# Side-chain replacements in a minibinder for 7,8-dihydroneopterin aldolase

The target is 7,8-dihydroneopterin aldolase from an unclassified Candidatus Omnitrophota organism.

Target sequence: MSDKLIITGLAVPCRIGVTEAEREKPQTVWIDLELAIDAEQAATHDDVRQAVDYSAVVETVSRYATARPFNLLETLAEDIASGVLALSSTTHLVLRVTKRALPSIDSASVEIARSREASG

Starting binder: NPNEPQLFKMYIINMAGERREYAIYRRVDPETGEKTWYFEVDGKRYLISEETKDEIIAALSAIVN

Predicted starting complex, target first:
Amino acid sequence: MSDKLIITGLAVPCRIGVTEAEREKPQTVWIDLELAIDAEQAATHDDVRQAVDYSAVVETVSRYATARPFNLLETLAEDIASGVLALSSTTHLVLRVTKRALPSIDSASVEIARSREASG
Amino acid sequence: NPNEPQLFKMYIINMAGERREYAIYRRVDPETGEKTWYFEVDGKRYLISEETKDEIIAALSAIVN
């Protein structure tokens, strides 16, 4: 049995874009995610939330999104996913990264699904 | 389908609020290891080559970047 952590509408500042001008100042990117957690790992202590909590996930997302500039939305998504999946007791992540204020488009999103590479 | 993990999905909401989804899936034959690529749009799924998969990803990336 696995628990899930769901975060919707997390706004993070990100230097992102294919041009230098776009990357000069942070722009807001929105993050949605669903993270599956291995409840068996967390059950070794009376504090189930010790394994992974939303504060740790939010901090990780923010750290990866602000660590460097990005050219491509999908590269940002992959970096965030890698960081979040490195948290203990995690098994699977669905991550969506949304950018707004594009020419002629209200918004565009990249969504990826990634699993922790199991030792099996 | 557990044998067809989503490689990547992109969706765009236009100015009228309409949503369009593009997805790429990969199927790996459990006996041979052969990879098969599919592109999905508007509820339809198309068998594509690996070269076509790379071209589609590049085109979709250009839309959002």

All structures and binding outcomes here are computer predictions, not measurements.

## 1. Gln6 and Ile12

The starting binder, our initial baseline, has no reliably modelled pose. What follows from changing Gln6 to Lys and Ile12 to Glu in its first strand?

Prediction: Predicted binding is reduced. The pose stays uncertain, so no contacts explain why.

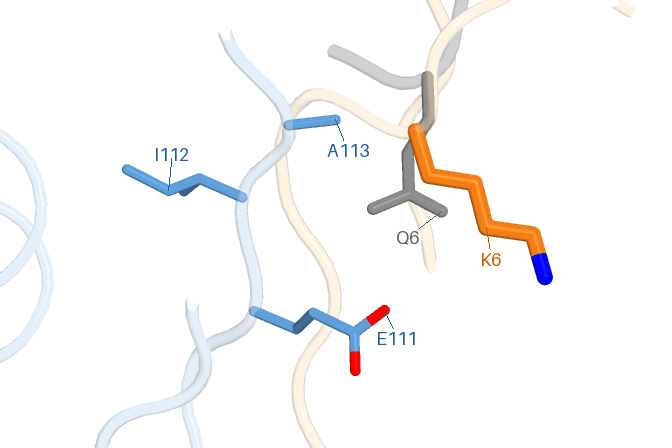
Gln6 to Lys near target Glu111, Ile112 and Ala113, with the old side chain gray, the new orange and target residues blue. Each close-up shows one of several predicted models, with close polar atoms joined by dashes; the description keeps to bonds found in a majority of the models.

## 2. Met10 and Met15

Neither strand methionine has established contacts. How do Met10 to Ile and Met15 to Ser fare?

Prediction: Predicted binding is essentially unchanged, and the placement remains unresolved.

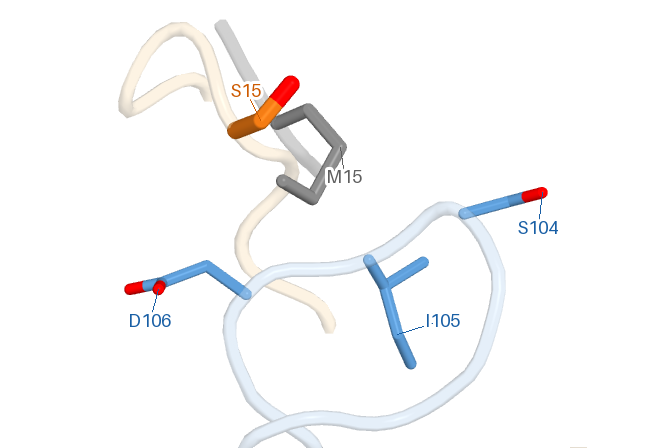
Met15 to Ser near target Ser104, Ile105 and Asp106.

## 3. Asn14 and Ser61

Still without a settled pose, what comes of Asn14 to His in the strand and Ser61 to Thr in the helix?

Prediction: The variant comes out behind in the prediction, with no dependable contacts to interpret.

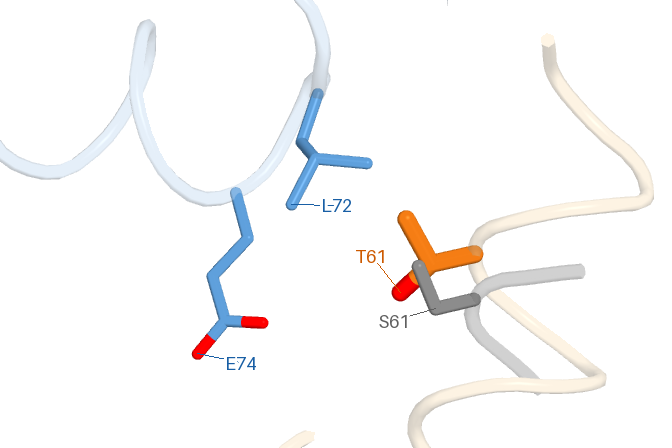
Ser61 to Thr near target Leu72 and Glu74.

## 4. Met10 and Val64

Met10 to Ala shortens a strand side chain, and Val64 to Ile enlarges a helix one. Neither has known partners. What is the effect?

Prediction: Predicted affinity decreases. The pose is again too uncertain to suggest a cause.

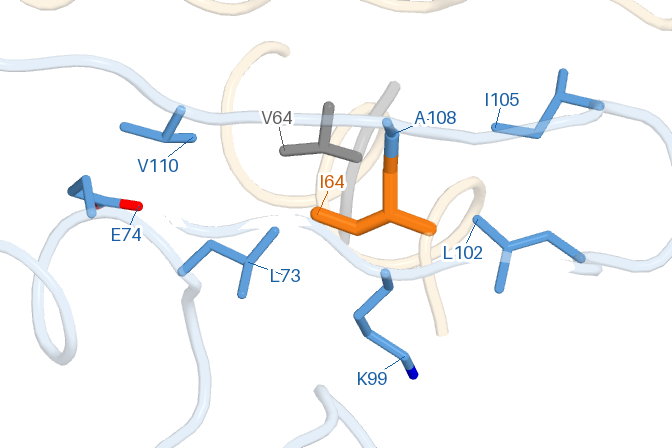
Val64 to Ile near target Leu73, Ala108 and Val110.

## 5. Leu7 and Phe8

These strand neighbors also lack defined contacts. What do Leu7 to Met and Phe8 to Trp do?

Prediction: Predicted binding is improved, and this variant becomes the baseline. A pose emerges: Met7 lies along target Glu111, Ile112 and Ala113, hydrogen bonding to the Ala113 backbone and to Arg114 through its own backbone. Trp8 touches target Val110. The pair may help seat the strand, though their contributions cannot be separated.

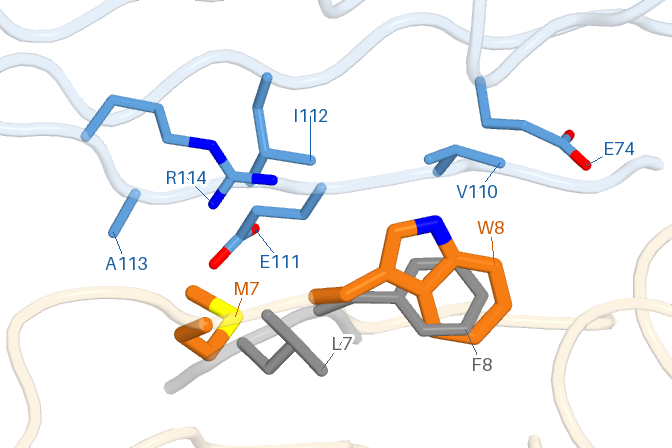
Leu7 to Met and Phe8 to Trp beside target Val110 through Arg114.

## 6. Met15 and Val64

Met15 now rests against target Ser104 and Ile105, and Val64 against target Leu73 and Ala108. What about Met15 to Ile with Val64 to Glu?

Prediction: The pair is computed to be unfavorable, and the pose becomes unreliable. Branching at 15 or charge on a nonpolar patch could be responsible.

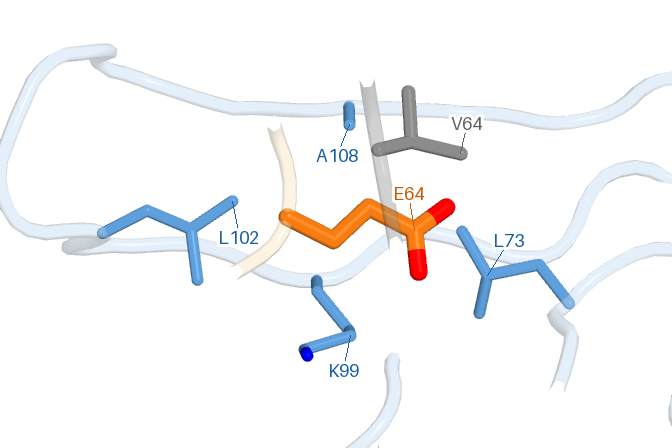
Val64 to Glu near target Leu73, Lys99, Leu102 and Ala108.

## 7. Met10 and Asn14

Met10 only grazes target Ser109 and Val110, as Asn14 does target Ile105 and Asp106. How do Met10 to Tyr and Asn14 to Arg compare?

Prediction: Predicted affinity increases greatly, giving a new baseline with a shifted pose. Tyr10 contacts target Glu111 and pairs with its backbone, while Arg14 makes backbone hydrogen bonds with target Asp106 and Ser107. Trp8 takes over Met7's bonds to target Ala113 and Arg114, and replaces Gln6 against Arg114. Together, the replacements probably favor a longer pairing of binder and target strands.

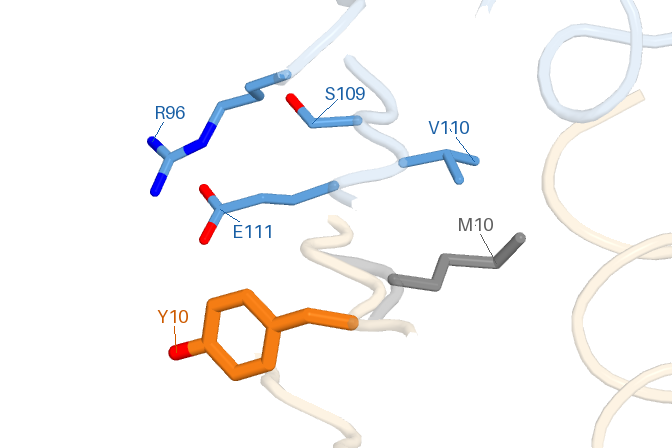
Met10 to Tyr near target Arg96, Ser109, Val110 and Glu111.

## 8. Tyr10

Tyr10 leans on target Glu111 and bonds to its backbone. Where does Tyr10 to Lys lead?

Prediction: This variant comes out ahead in the prediction and becomes the baseline. The backbone bond persists without the ring's packing. Lysine's charge may suit the acidic Glu111, although no salt bridge appears.

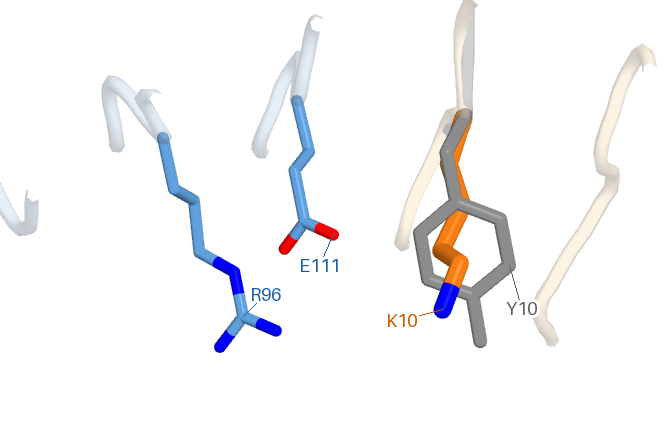
Tyr10 to Lys near target Arg96 and Glu111.

## 9. Trp8 and Lys10

Trp8 lies against target Arg114 and bonds through its backbone to Ala113 and Arg114; Lys10 pairs with target Glu111. What results from Trp8 to Asp and Lys10 to Arg?

Prediction: Predicted binding is sharply reduced, despite salt bridges from Asp8 to Arg114 and Arg10 to Glu111. Arg10 also approaches the like-charged target Arg96, and binder residues 7, 8, 9 and 12 lose packing. These costs plausibly outweigh exposed salt bridges.

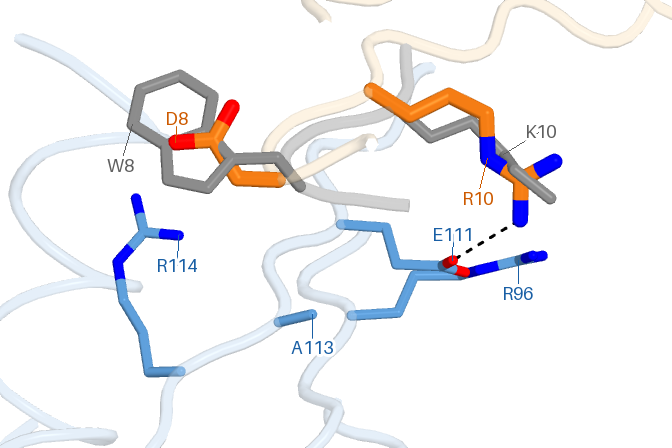
Trp8 to Asp and Lys10 to Arg near target Arg96, Glu111, Ala113 and Arg114.

## 10. Ile12 and Gly17

Ile12 touches target Arg96 and Ser109, pairing with the latter's backbone. Gly17, in a loop, brushes target Asp106. What do Ile12 to Val and Gly17 to Asn change?

Prediction: Predicted affinity stays about level, and the baseline stands. Val12 keeps only the backbone bond, Asn17 finds no lasting partner, and Lys10 nears target Arg96. Valine's preference for strands may make it tolerable.

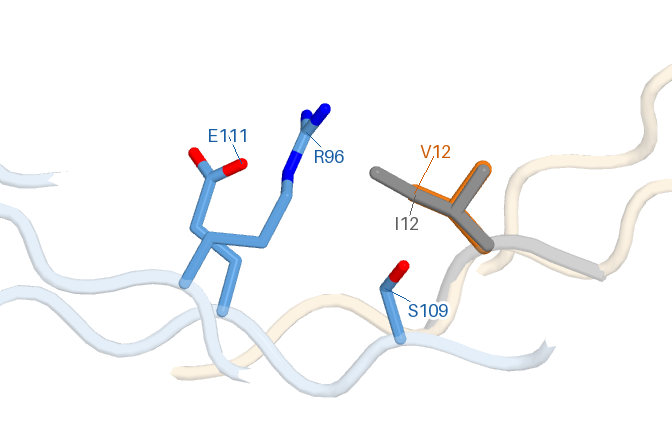
Ile12 to Val near target Arg96, Ser109 and Glu111.

## 11. Ile63

Helix residue Ile63 scarcely reaches target Ile105. What happens with Ile63 to Asp?

Prediction: Predicted binding is about the same, so Ile63 stays. Asp63 only skims target Leu102 and Ile105, suggesting a peripheral position.

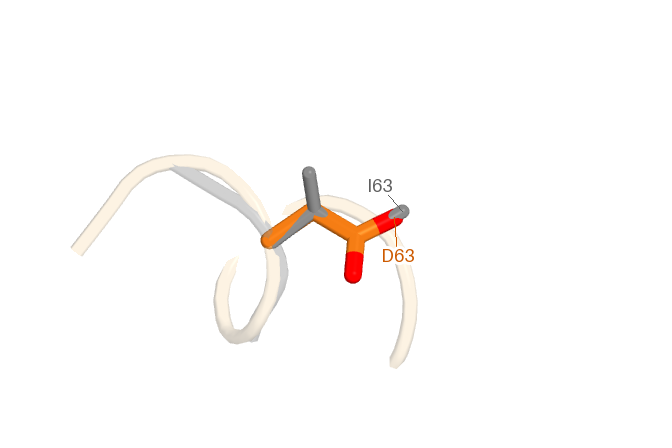
Ile63 to Asp, with no target residue close enough to draw.

## 12. Tyr11 and Ala16

Tyr11 hydrogen bonds to target Glu74 and nestles against Glu74 and Val110. The backbone of loop residue Ala16 bonds to target Asp106. How do Tyr11 to Gln and Ala16 to Ile perform?

Prediction: Predicted affinity decreases steeply. Gln11 keeps the hydrogen bond but not the packing, Ile16 loses its bond, and Ile12 loses packing against target Ser109. The missing ring, the bulkier loop residue or both may be to blame.

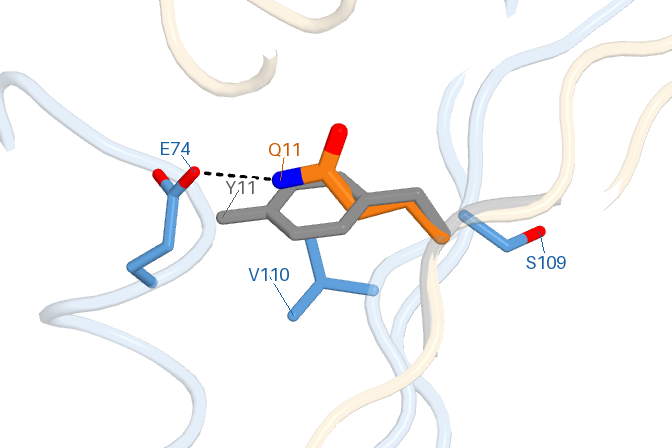
Tyr11 to Gln near target Glu74, Ser109 and Val110.

## 13. Lys9 and Ile12

Lys9 contacts target Ile112, close to the like-charged Arg114. Ile12 touches target Arg96 and Ser109. What follows from Lys9 to Glu and Ile12 to Leu?

Prediction: The variant falls behind in the prediction. Glu9 retains Ile112 but sits near target Glu74 and Glu78, probably trading one repulsion for another. Leu12 keeps Ser109 and loses Arg96, while Met7 and Trp8 rearrange their contacts.

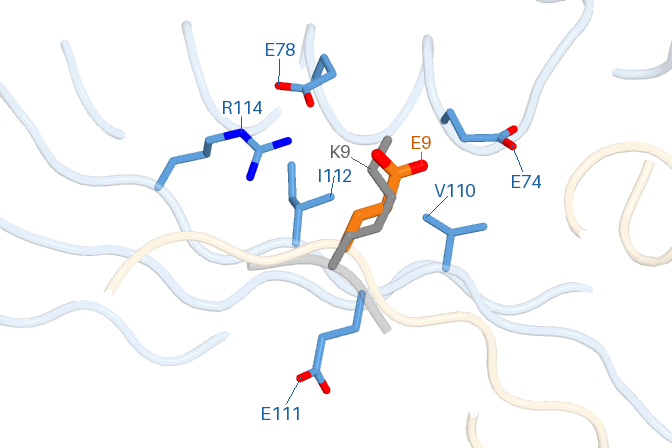
Lys9 to Glu near target Glu74, Glu78, Ile112 and Arg114.

## 14. Ile12 and Asn65

Terminal Asn65 touches target Leu72 and hydrogen bonds to Glu74 and the Leu73 backbone. Ile12 lies over target Arg96 and Ser109. What about Ile12 to Ser with Asn65 to Tyr?

Prediction: This is computed to be strongly unfavorable. Ser12 keeps only its backbone bond, and Tyr65 moves to target Val18 and Lys99. Lys9 gains salt bridges to target Glu74 and Glu78, apparently too little to offset the lost packing and Asn65's hydrogen bonds.

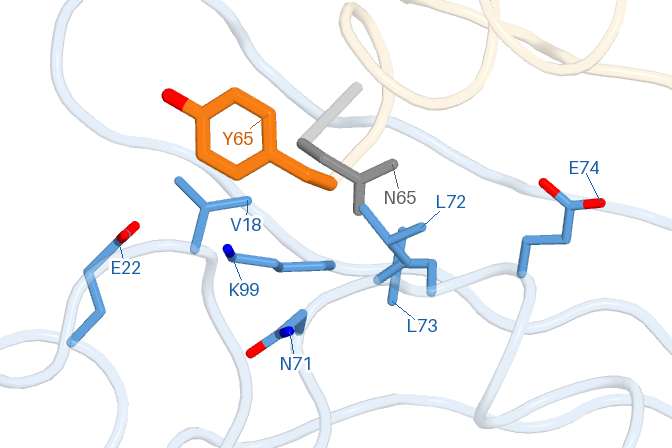
Asn65 to Tyr near target Val18, Leu72, Leu73, Glu74 and Lys99.

## 15. Lys10

Lys10's only steady contact is its backbone bond with target Glu111. What does Lys10 to Leu do?

Prediction: Predicted binding is greatly reduced, and no reliable pose remains. The side chain evidently matters, but the contacts do not explain why leucine differs so much from lysine or tyrosine.

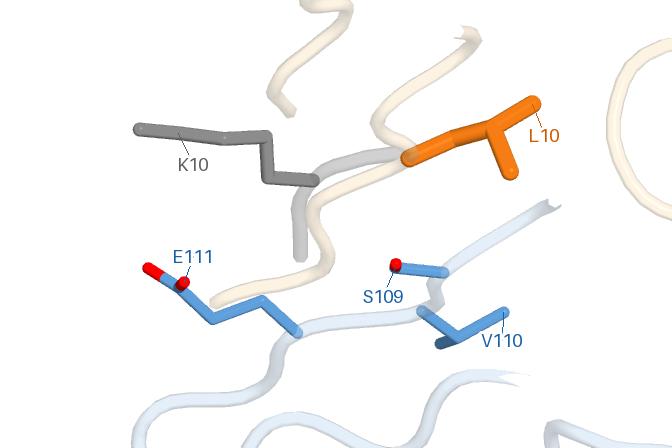
Lys10 to Leu, overlaid on the baseline pose, near target Ser109, Val110 and Glu111.

## 16. Val64

Val64 sits against target Ala108. How does Val64 to Glu fare alone?

Prediction: Predicted affinity decreases. Glu64 touches target Ala108 and Ser109, and its backbone bonds to target Lys99. Partly shielding a carboxylate from water may cost more than these contacts return.

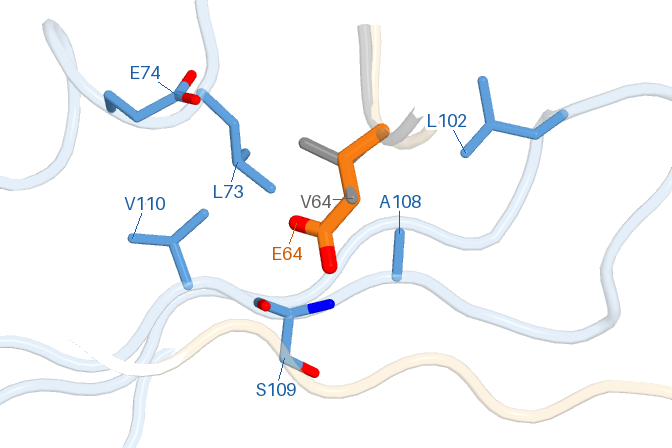
Val64 to Glu near target Leu73, Ala108, Ser109 and Val110.

## 17. Met7 and Lys10

Met7 rests on target Glu111, whose backbone pairs with Lys10. What comes of Met7 to Ile with Lys10 to Leu?

Prediction: The variant comes out far behind in the prediction, with an unresolved pose. Leu10 alone does the same, so Ile7 offers no rescue and its own effect is unclear.

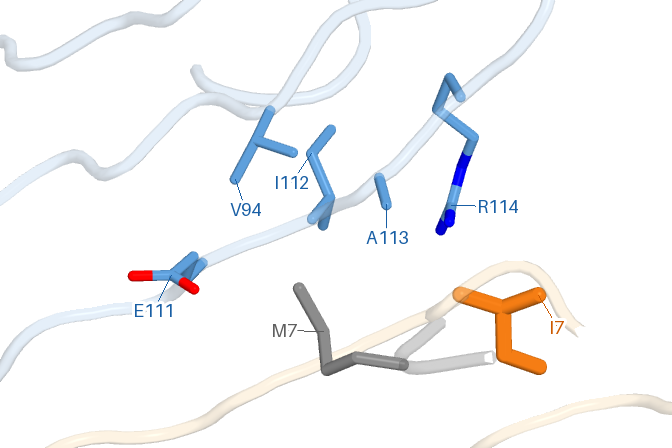
Met7 to Ile, overlaid on the baseline pose, near target Val94 and Glu111 through Arg114.

## 18. Trp8 and Asn65

Trp8 engages target Ala113 and Arg114, and Asn65 engages target Leu72, Leu73 and Glu74. What results from Trp8 to Phe and Asn65 to Phe?

Prediction: Predicted binding is much reduced. Phe8 keeps Arg114 but loses the Ala113 backbone bond. Phe65, like Tyr65, moves to target Val18 and Lys99, suggesting that a ring cannot fill asparagine's polar role. Either replacement could contribute.

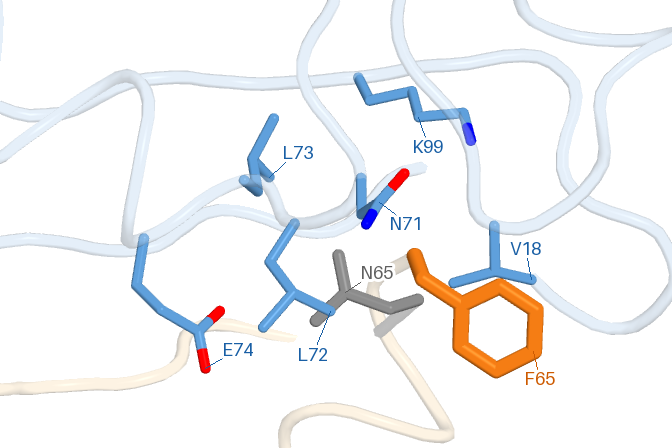
Asn65 to Phe near target Val18, Leu72, Leu73, Glu74 and Lys99.

## What the predictions favor

The best design is variant 8, carrying Leu7 to Met, Phe8 to Trp, Met10 to Lys and Asn14 to Arg. Its modelled interface is confident, and its predicted binding far exceeds the starting binder's.

Final binder: NPNEPQMWKKYIIRMAGERREYAIYRRVDPETGEKTWYFEVDGKRYLISEETKDEIIAALSAIVN

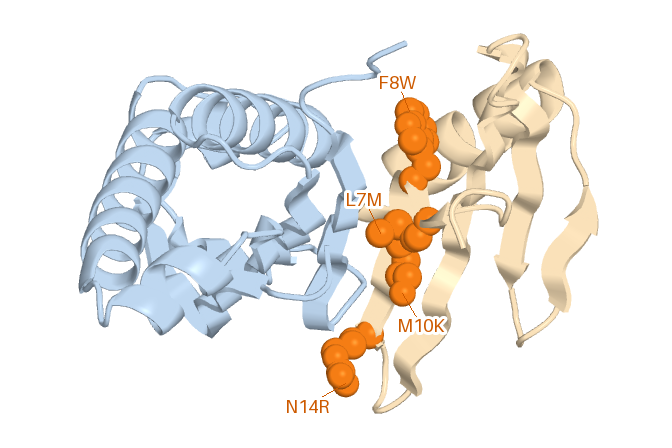
The final complex, with the target pale blue, the binder pale orange and changed side chains as orange spheres.

The predictions favor a binder strand whose residues 8, 10, 12 and 14 pair backbones with the target between Asp106 and Ala113. Lysine is preferred at 10, the only improvement isolated by a single replacement. Support for other strand side chains comes from paired changes: Met7 and Trp8 against target Glu111 and Arg114, aromatic Tyr11 against target Glu74 and Val110, Ile or Val at 12, and Arg14. Met15 adds nonpolar contact with target Ile105.

At the binder's C-terminal end, the predictions favor nonpolar Val64 against target Ala108 and a small hydrogen-bonding Asn65 beside target Leu73 and Glu74. Position 63 tolerates a charge.

They most clearly disfavor leucine at 10 and glutamate at 64. Less certainly, they argue against acids at 8 and 9, serine at 12, bulk at 16, rings at 65, and giving up packing to gain salt bridges.